# Side-chain swaps in a minibinder against a bacterial YCII-related domain-containing protein

Target sequence: MYALALIRYRRPFEEVAPHVDEHRAYLRELKAQGLLIASGPFDPRSGGGLLLRVPDDDVHGSLDRIRDGDPFVKHSVAQYELLPWAPVIGKEDLDRL

Starting binder, 66 residues: GPPLTPEDIEAILAFFRKHPDREEDEREDFRWVAEEFRRQGSAAGLRRYIAASDAFYRRRAEAAAR

Here is the predicted structure of the unmutated complex.
């Protein structure tokens, strides 16, 4: 199951930025596990987007664990909006990633 | 906030020299962090980020050496 995570910063950027490297390392772990396809910050940098793929048998549990494991969430500097998502145009290309 | 000083510029250059083997996504994300602090006019924010990033890369390098 694909999902979108929209991350919104909830503190001034000078308080978020010290956690950016740890957050990116966390996302690399998700990518290595096959749970993250792509990610990047918004422009302007008010947050970022994650394109996720989680097991079909526990979508909500997988998404909750992904959110809760993020250093941004652990340090209370950002919030996730989690959106299970059904791609139509381009699905075959995403399936190959 | 105040503009970047010569000391700030040297700290940025020292950071790059100290961590020359960063991955492309790490270098790309640094550019976006730096651009956001430039847009906000916050040299202090950029300095704080560089210090935190330096500590992160030092810890990663120490862990890899074990």
């Amino acid at each position: 199951m694909y999902a979108l995570a929209l991350i919104r910063y909830r503190r001034p950027f000078e308080e978020v930025a010290p956690h950016v490297d740890e957050h990116r390392a966390y996302l690399r772990e998700l990518k290595a596990q096959g749970l993250l396809i792509a990610s990047g910050p918004f422009d302007p940098r008010s947050g970022g987007g994650l394109l996720l793929r989680v097991p079909d048998d526990d979508v909500h549990g997988s998404l909750d664990r992904i959110r809760d494991g993020d250093p941004f969430v652990k340090h209370s500097v950002a919030q996730y909006e989690l959106l299970p998502w059904a791609p139509v145009i381009g699905k075959e290309d995403l399936d190959r990633l | 906030g105040p503009p970047l000083t010569p000391e700030d510029i040297e700290a940025i250059l020292a950071f790059f020299r100290k961590h020359p083997d960063r991955e492309e996504d790490e270098r790309e994300d640094f550019r976006w962090v730096a651009e956001e602090f430039r847009r906000q006019g916050s040299a202090a924010g950029l300095r704080r980020y560089i210090a935190a990033s330096d500590a992160f890369y030092r810890r990663r390098a120490e862990a890899a050496a074990r």

The site is a mostly helical stretch of the target from F13 to R28, together with the loop residue R45. Target F13, A17, P18, V20 and A25 offer nonpolar surface among the acidic E14, D21 and E22 and the basic R24, R28 and R45. The binder meets them mainly with helices 2 and 3.

All structures and binding outcomes here come from prediction, and none has been measured. Each mutant is made from, and compared with, the best design so far. Residues belong to the binder unless marked as the target's.

## Helix 2 and the edges of the site

The first mutant, E28A, alters a helix 2 glutamate with no lasting target contact. With E28A, predicted binding holds steady, and the starting design stays in place. The alanine also stays clear of the target, which suggests that this carboxylate contributes little.

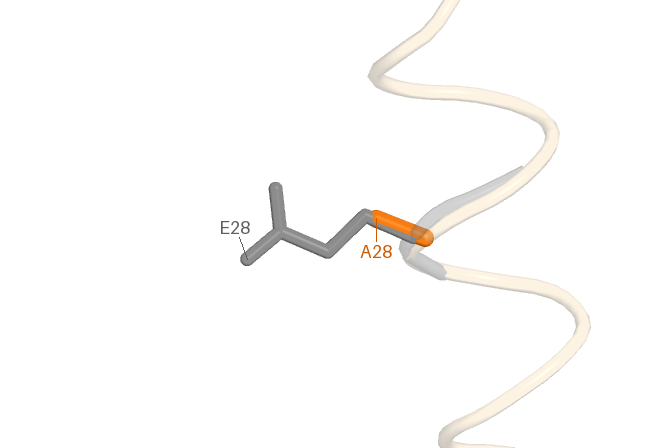
E28A, with the old side chain gray and the new one orange; target residues, blue in close-ups, are too distant to appear here. Dashes in these pictures mark polar contacts in a single prediction; the text follows the consensus of the predictions, so the two can differ.

The next mutant pairs R39Y in helix 2 with A52G in helix 3. R39 only grazes target P44, while A52 rests against target P18. This variant is predicted to lose much of its affinity and is dropped. It has no reliable bound arrangement, so its contacts are unknown. Glycine removes a packing methyl group and may loosen the helix, but the tyrosine could also be responsible.

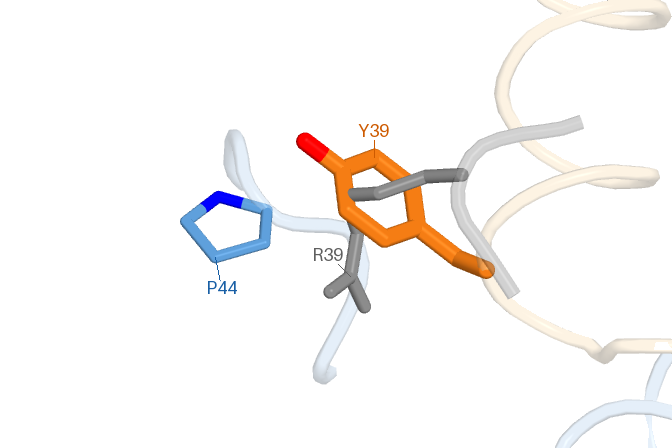
R39Y beside target P44, with the variant overlaid on the earlier pose.

E23L and E36D change a loop glutamate lying against target R28 and a helix 2 glutamate that touches target F13 and R45, hydrogen bonding to the latter's backbone. The pair is expected to leave the binder holding the target far less tightly, and is discarded. No dependable complex emerges. Lost charge near the arginine, shorter reach at position 36, or both may be the cause.

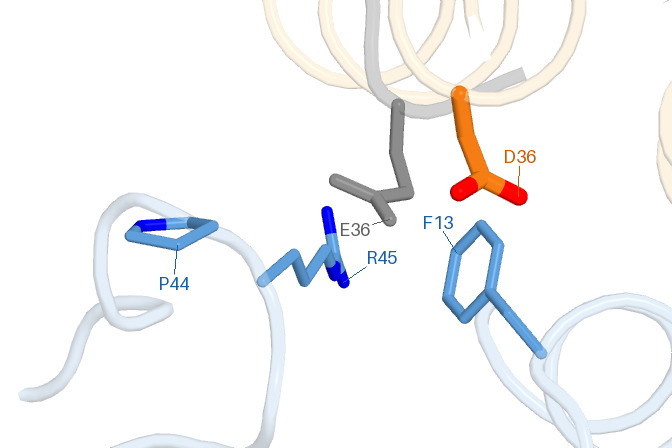
E36D overlaid on the earlier pose, with target F13, P44 and R45.

## The loop at position 42 and helix 3

S42N replaces a serine between helices 2 and 3 that has no regular partner on the target. Modelled in complex, the variant appears to be a stronger binder and becomes the best design so far. N42 brushes target E14, and D25, D29 and W32 gain packing against target R24, V20 and Y9, respectively. E36 no longer packs against target R45, and Y49 loses its hydrogen bond to target D21. The gain may reflect the amide's longer reach or this wider resettling.

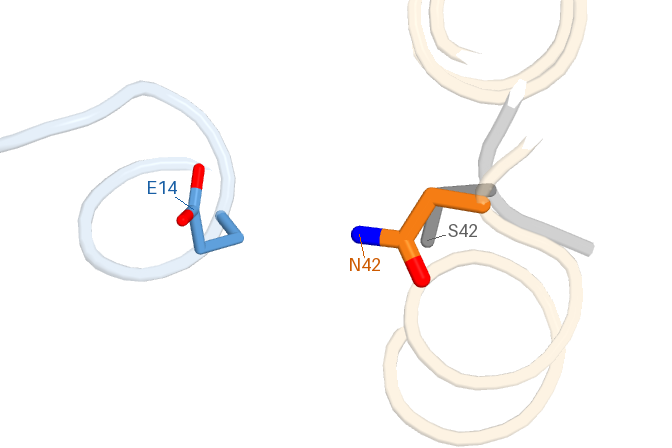
S42N near target E14, with the old binder overlaid on the new pose.

F56R replaces a helix 3 ring that lies across target D21, E22 and A25. Once it is introduced, the computed interaction weakens sharply, and the swap is rejected. The mutant cannot be placed with confidence. Although arginine complements the nearby acids in charge, this patch probably prefers a flat nonpolar group over its alanine and side-chain carbons.

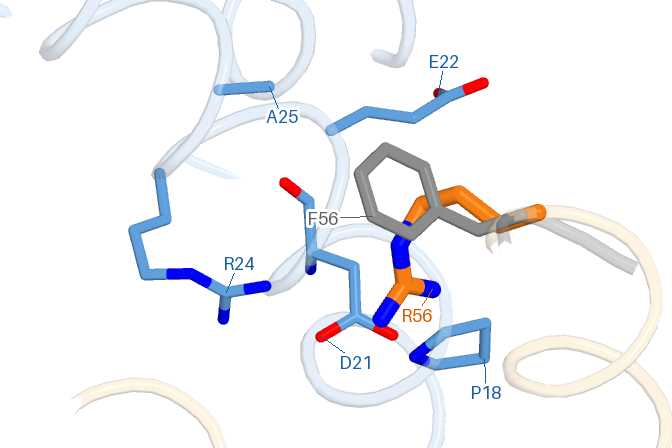
F56R overlaid on the earlier pose, with target P18, D21, E22, R24 and A25.

Y49F and A52L alter the helix 3 residues that sit against target A17 and P18, respectively. For this variant, predicted affinity falls steeply, and neither swap is kept. Its position on the target is uncertain. Leucine may crowd the proline, or the tyrosine hydroxyl may matter; the pair does not separate these effects.

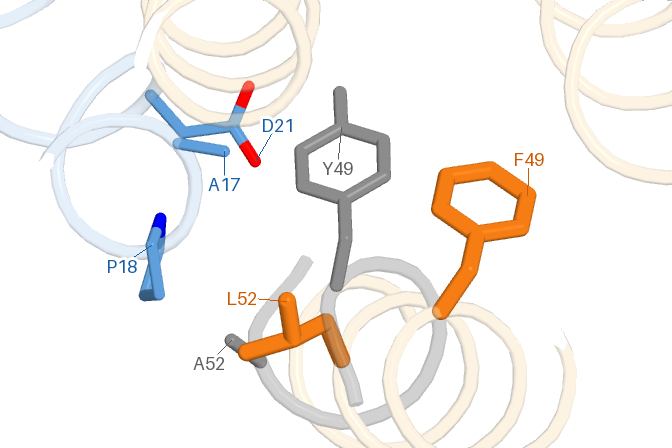
Y49F and A52L overlaid on the earlier pose, with target A17, P18 and D21.

## Helix 2 and the adjoining loop

K18R changes a helix 1 residue with no stable target contact. It comes with D29E in helix 2, where the aspartate touches target V20 and forms salt bridges with target R24 and R45. With both swaps, predicted binding improves, and this becomes the best design so far.

R18 stays off the target. E29 keeps the contacts with target V20 and R45 but now lies against target R24. That arginine trades its salt bridge with E26, and its packing with D25 and E26, for a salt bridge and backbone hydrogen bond with D25. R48 also meets target P18. The extra methylene at position 29 plausibly drives this rearrangement, though this mutant alone cannot assign the credit.

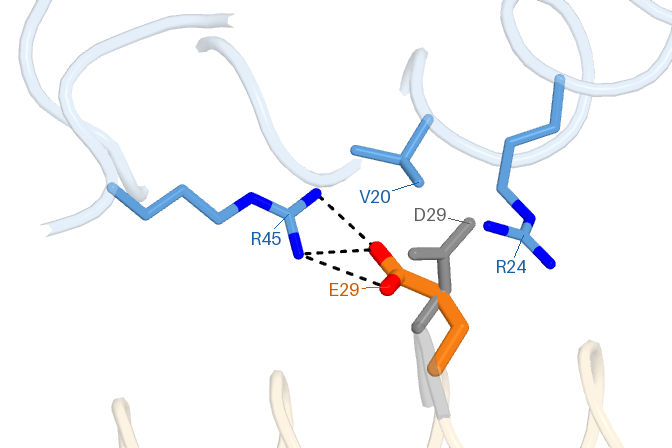
D29E with target V20, R24 and R45.

N42S restores the loop serine, replacing an asparagine that now hydrogen bonds to target E14. The variant loses predicted affinity, so N42 stays. Serine only skims the glutamate and is probably too short to hold the bond.

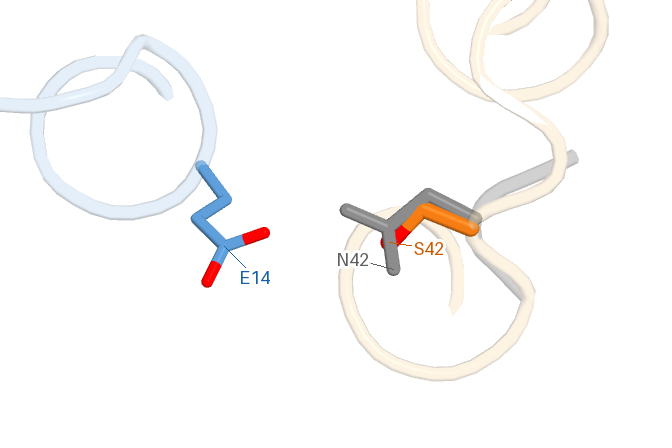
N42S beside target E14.

F37A removes a helix 2 ring that covers target F13, E14 and A17. The swap is expected to leave the binder attached less tightly and is not kept. Alanine reaches only target F13, and the contacts around target R24 and R28 shift. The likely cost is a smaller buried nonpolar surface.

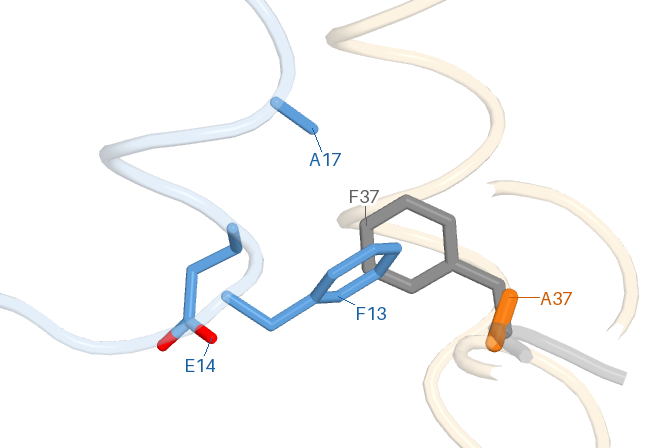
F37A with target F13, E14 and A17.

E36V replaces the neighboring glutamate, which leans on target F13. In the modelled complex, this variant seems a much weaker binder, and E36 is retained. Valine still touches target F13, but W32 no longer does. A short, branched side chain that is less suited to a helix may disturb the packing around that ring.

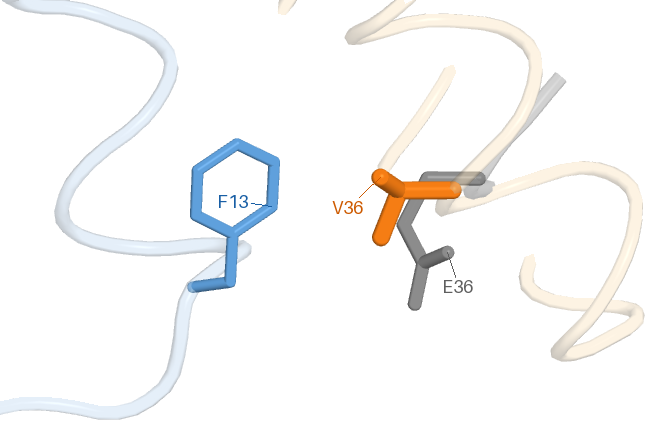
E36V against target F13.

E29D shortens the glutamate that lies along target V20 and R24 and pairs with target R45. Once it is introduced, the predicted interaction weakens, so E29 stays. Aspartate forms salt bridges with target R24 and R45 but loses the packing. D25 also gives up its bonds to target R24, and W32 leaves target F13. Because R18 is still present, the comparison supports a benefit from the longer acid itself.

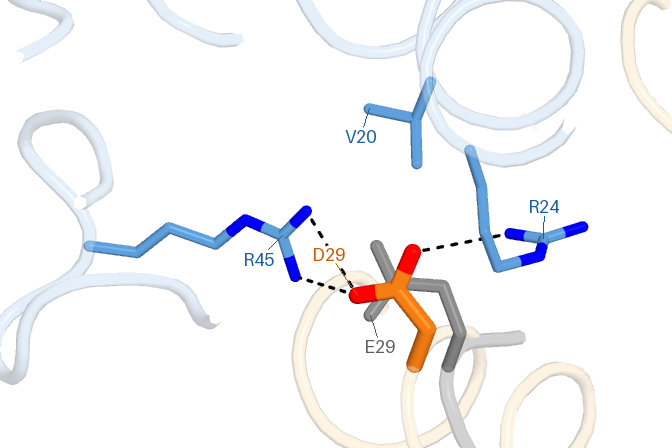
E29D with target V20, R24 and R45.

## Along helix 3

Y49V and Y57V replace helix 3 tyrosines that contact target A17 and D21, respectively. For this variant, computed affinity falls far below that of the best design so far, and both tyrosines stay. No trustworthy placement is found. Valine probably cannot fill the space of either ring and may destabilize the helix, though each swap's share is unknown.

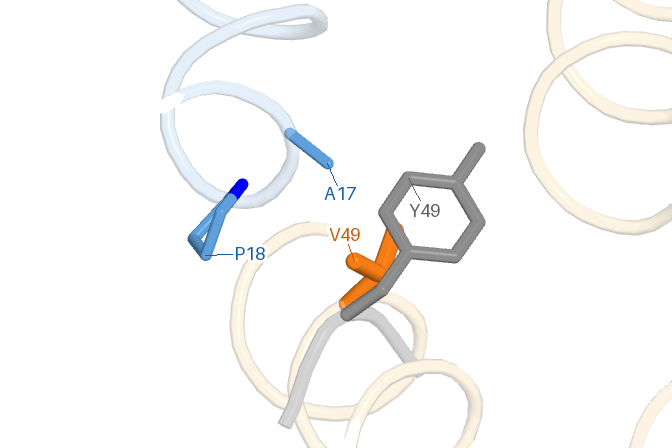
Y49V with target A17 and P18.

A43D puts an acid at the start of helix 3, where alanine makes no sustained target contact. With A43D, predicted binding weakens greatly, and the swap is dropped. Aspartate makes no such contact either, so the contacts do not explain the loss.

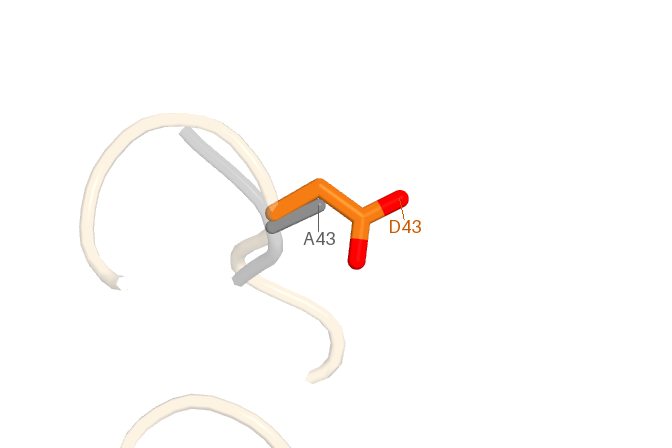
A43D, with no target residue near enough to draw.

D54E lengthens a helix 3 acid that does not engage the target, while Y57F removes the hydroxyl from the ring against target D21. The variant is predicted to lose a great deal of affinity and is set aside. E54 remains unengaged and F57 still meets target D21, leaving no clear explanation in the contacts. Either swap could be responsible.

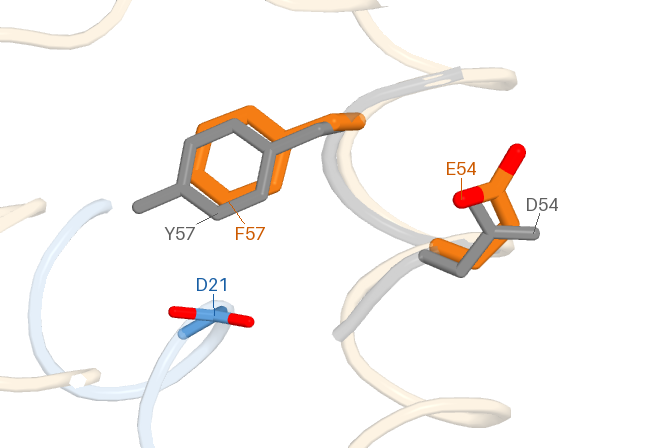
Y57F and D54E, with target D21.

E26K reverses the charge of a helix 2 residue that packs and pairs with target R28, and F56E replaces the ring over target D21, E22 and A25. Together they are expected to leave the binder bound far less tightly, and neither is kept. The complex is too uncertain to give contacts. Both swaps bring like charges together, so repulsion is plausible, and the loss of the ring echoes F56R.

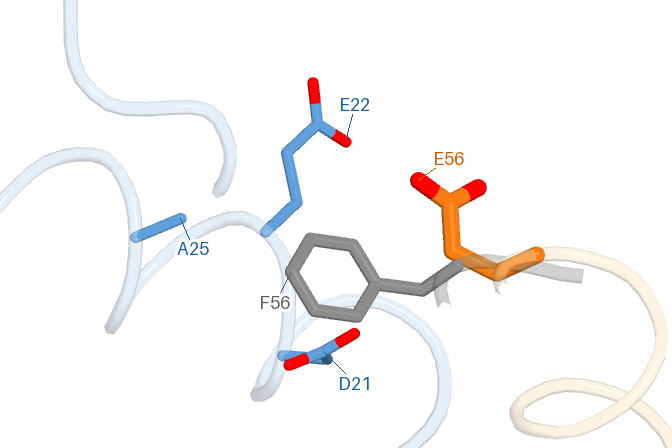
F56E with target D21, E22 and A25.

## Positions 34 and 42

A34Y places a large aromatic side chain in helix 2, where alanine has no persistent target contact. Modelled with the target, the variant appears to be a stronger binder and becomes the best design so far. Tyrosine has no persistent contact either. It may support the binder's own fold, but the interface contacts offer no explanation.

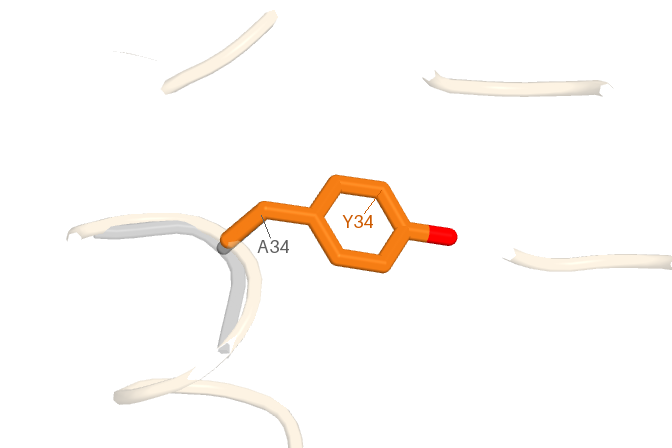
A34Y, with no target residue close enough to show.

N42Q adds a methylene to the loop amide that hydrogen bonds to target E14. Once it is introduced, the modelled interaction weakens sharply, and N42 is retained. Glutamine only grazes the glutamate. Target R24 gains contact with E26 but loses its backbone hydrogen bond with D25 and its packing with E29, while W32 leaves target F13. Since serine also fares worse, asparagine seems to have the length that suits this gap.

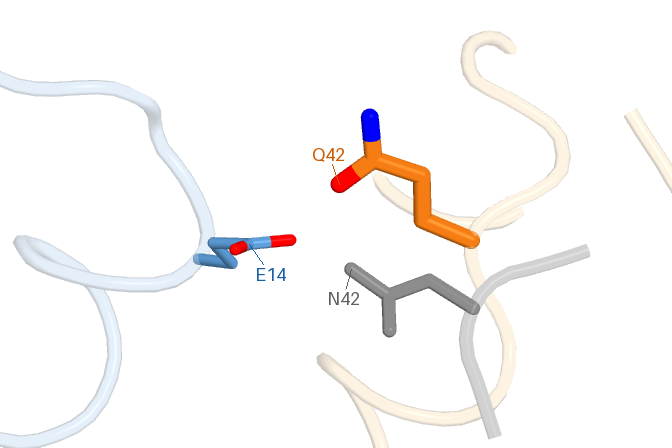
N42Q beside target E14.

## The complete interface

The best design overall carries K18R, D29E, A34Y and S42N. It is predicted to bind far better than the starting design, and its interface is modelled with confidence.

Final sequence: GPPLTPEDIEAILAFFRRHPDREEDEREEFRWVYEEFRRQGNAAGLRRYIAASDAFYRRRAEAAAR

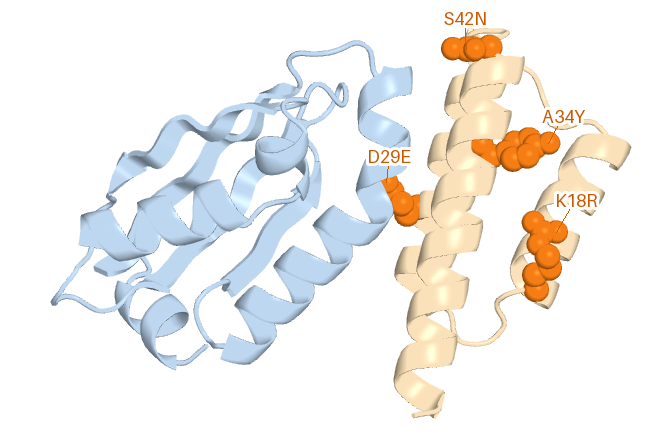
The final complex, with the target pale blue, the binder pale orange and the side chains that differ from the start as orange spheres.

The predictions favor a binder whose helix 2 presents acids to the target's arginines: D25 to target R24 and R28, E26 to target R28, and E29 to target R45. Glutamate is preferred to aspartate at position 29, where it also packs against target V20 and R24. W32, V33, E36 and F37 surround target F13, with glutamate favored over valine at 36 and a ring over alanine at 37. In the loop, asparagine at 42 hydrogen bonds to target E14.

On helix 3, the favored design keeps Y49 against target A17, R48 and a small A52 against target P18, S53 and Y57 at target D21, and R59 paired with target E22. Position 56 prefers its phenyl ring to either charge tried, although the acid was tested only in a pair. Away from direct contact, tyrosine is favored at 34, while the separate value of R18 is unknown.

The predictions argue against shrinking the interface aromatics, shortening or lengthening N42, and placing aspartate at 43. Paired swaps also caution, less directly, against resizing A52, removing the hydroxyls of Y49 or Y57, and setting a positive charge opposite target R28.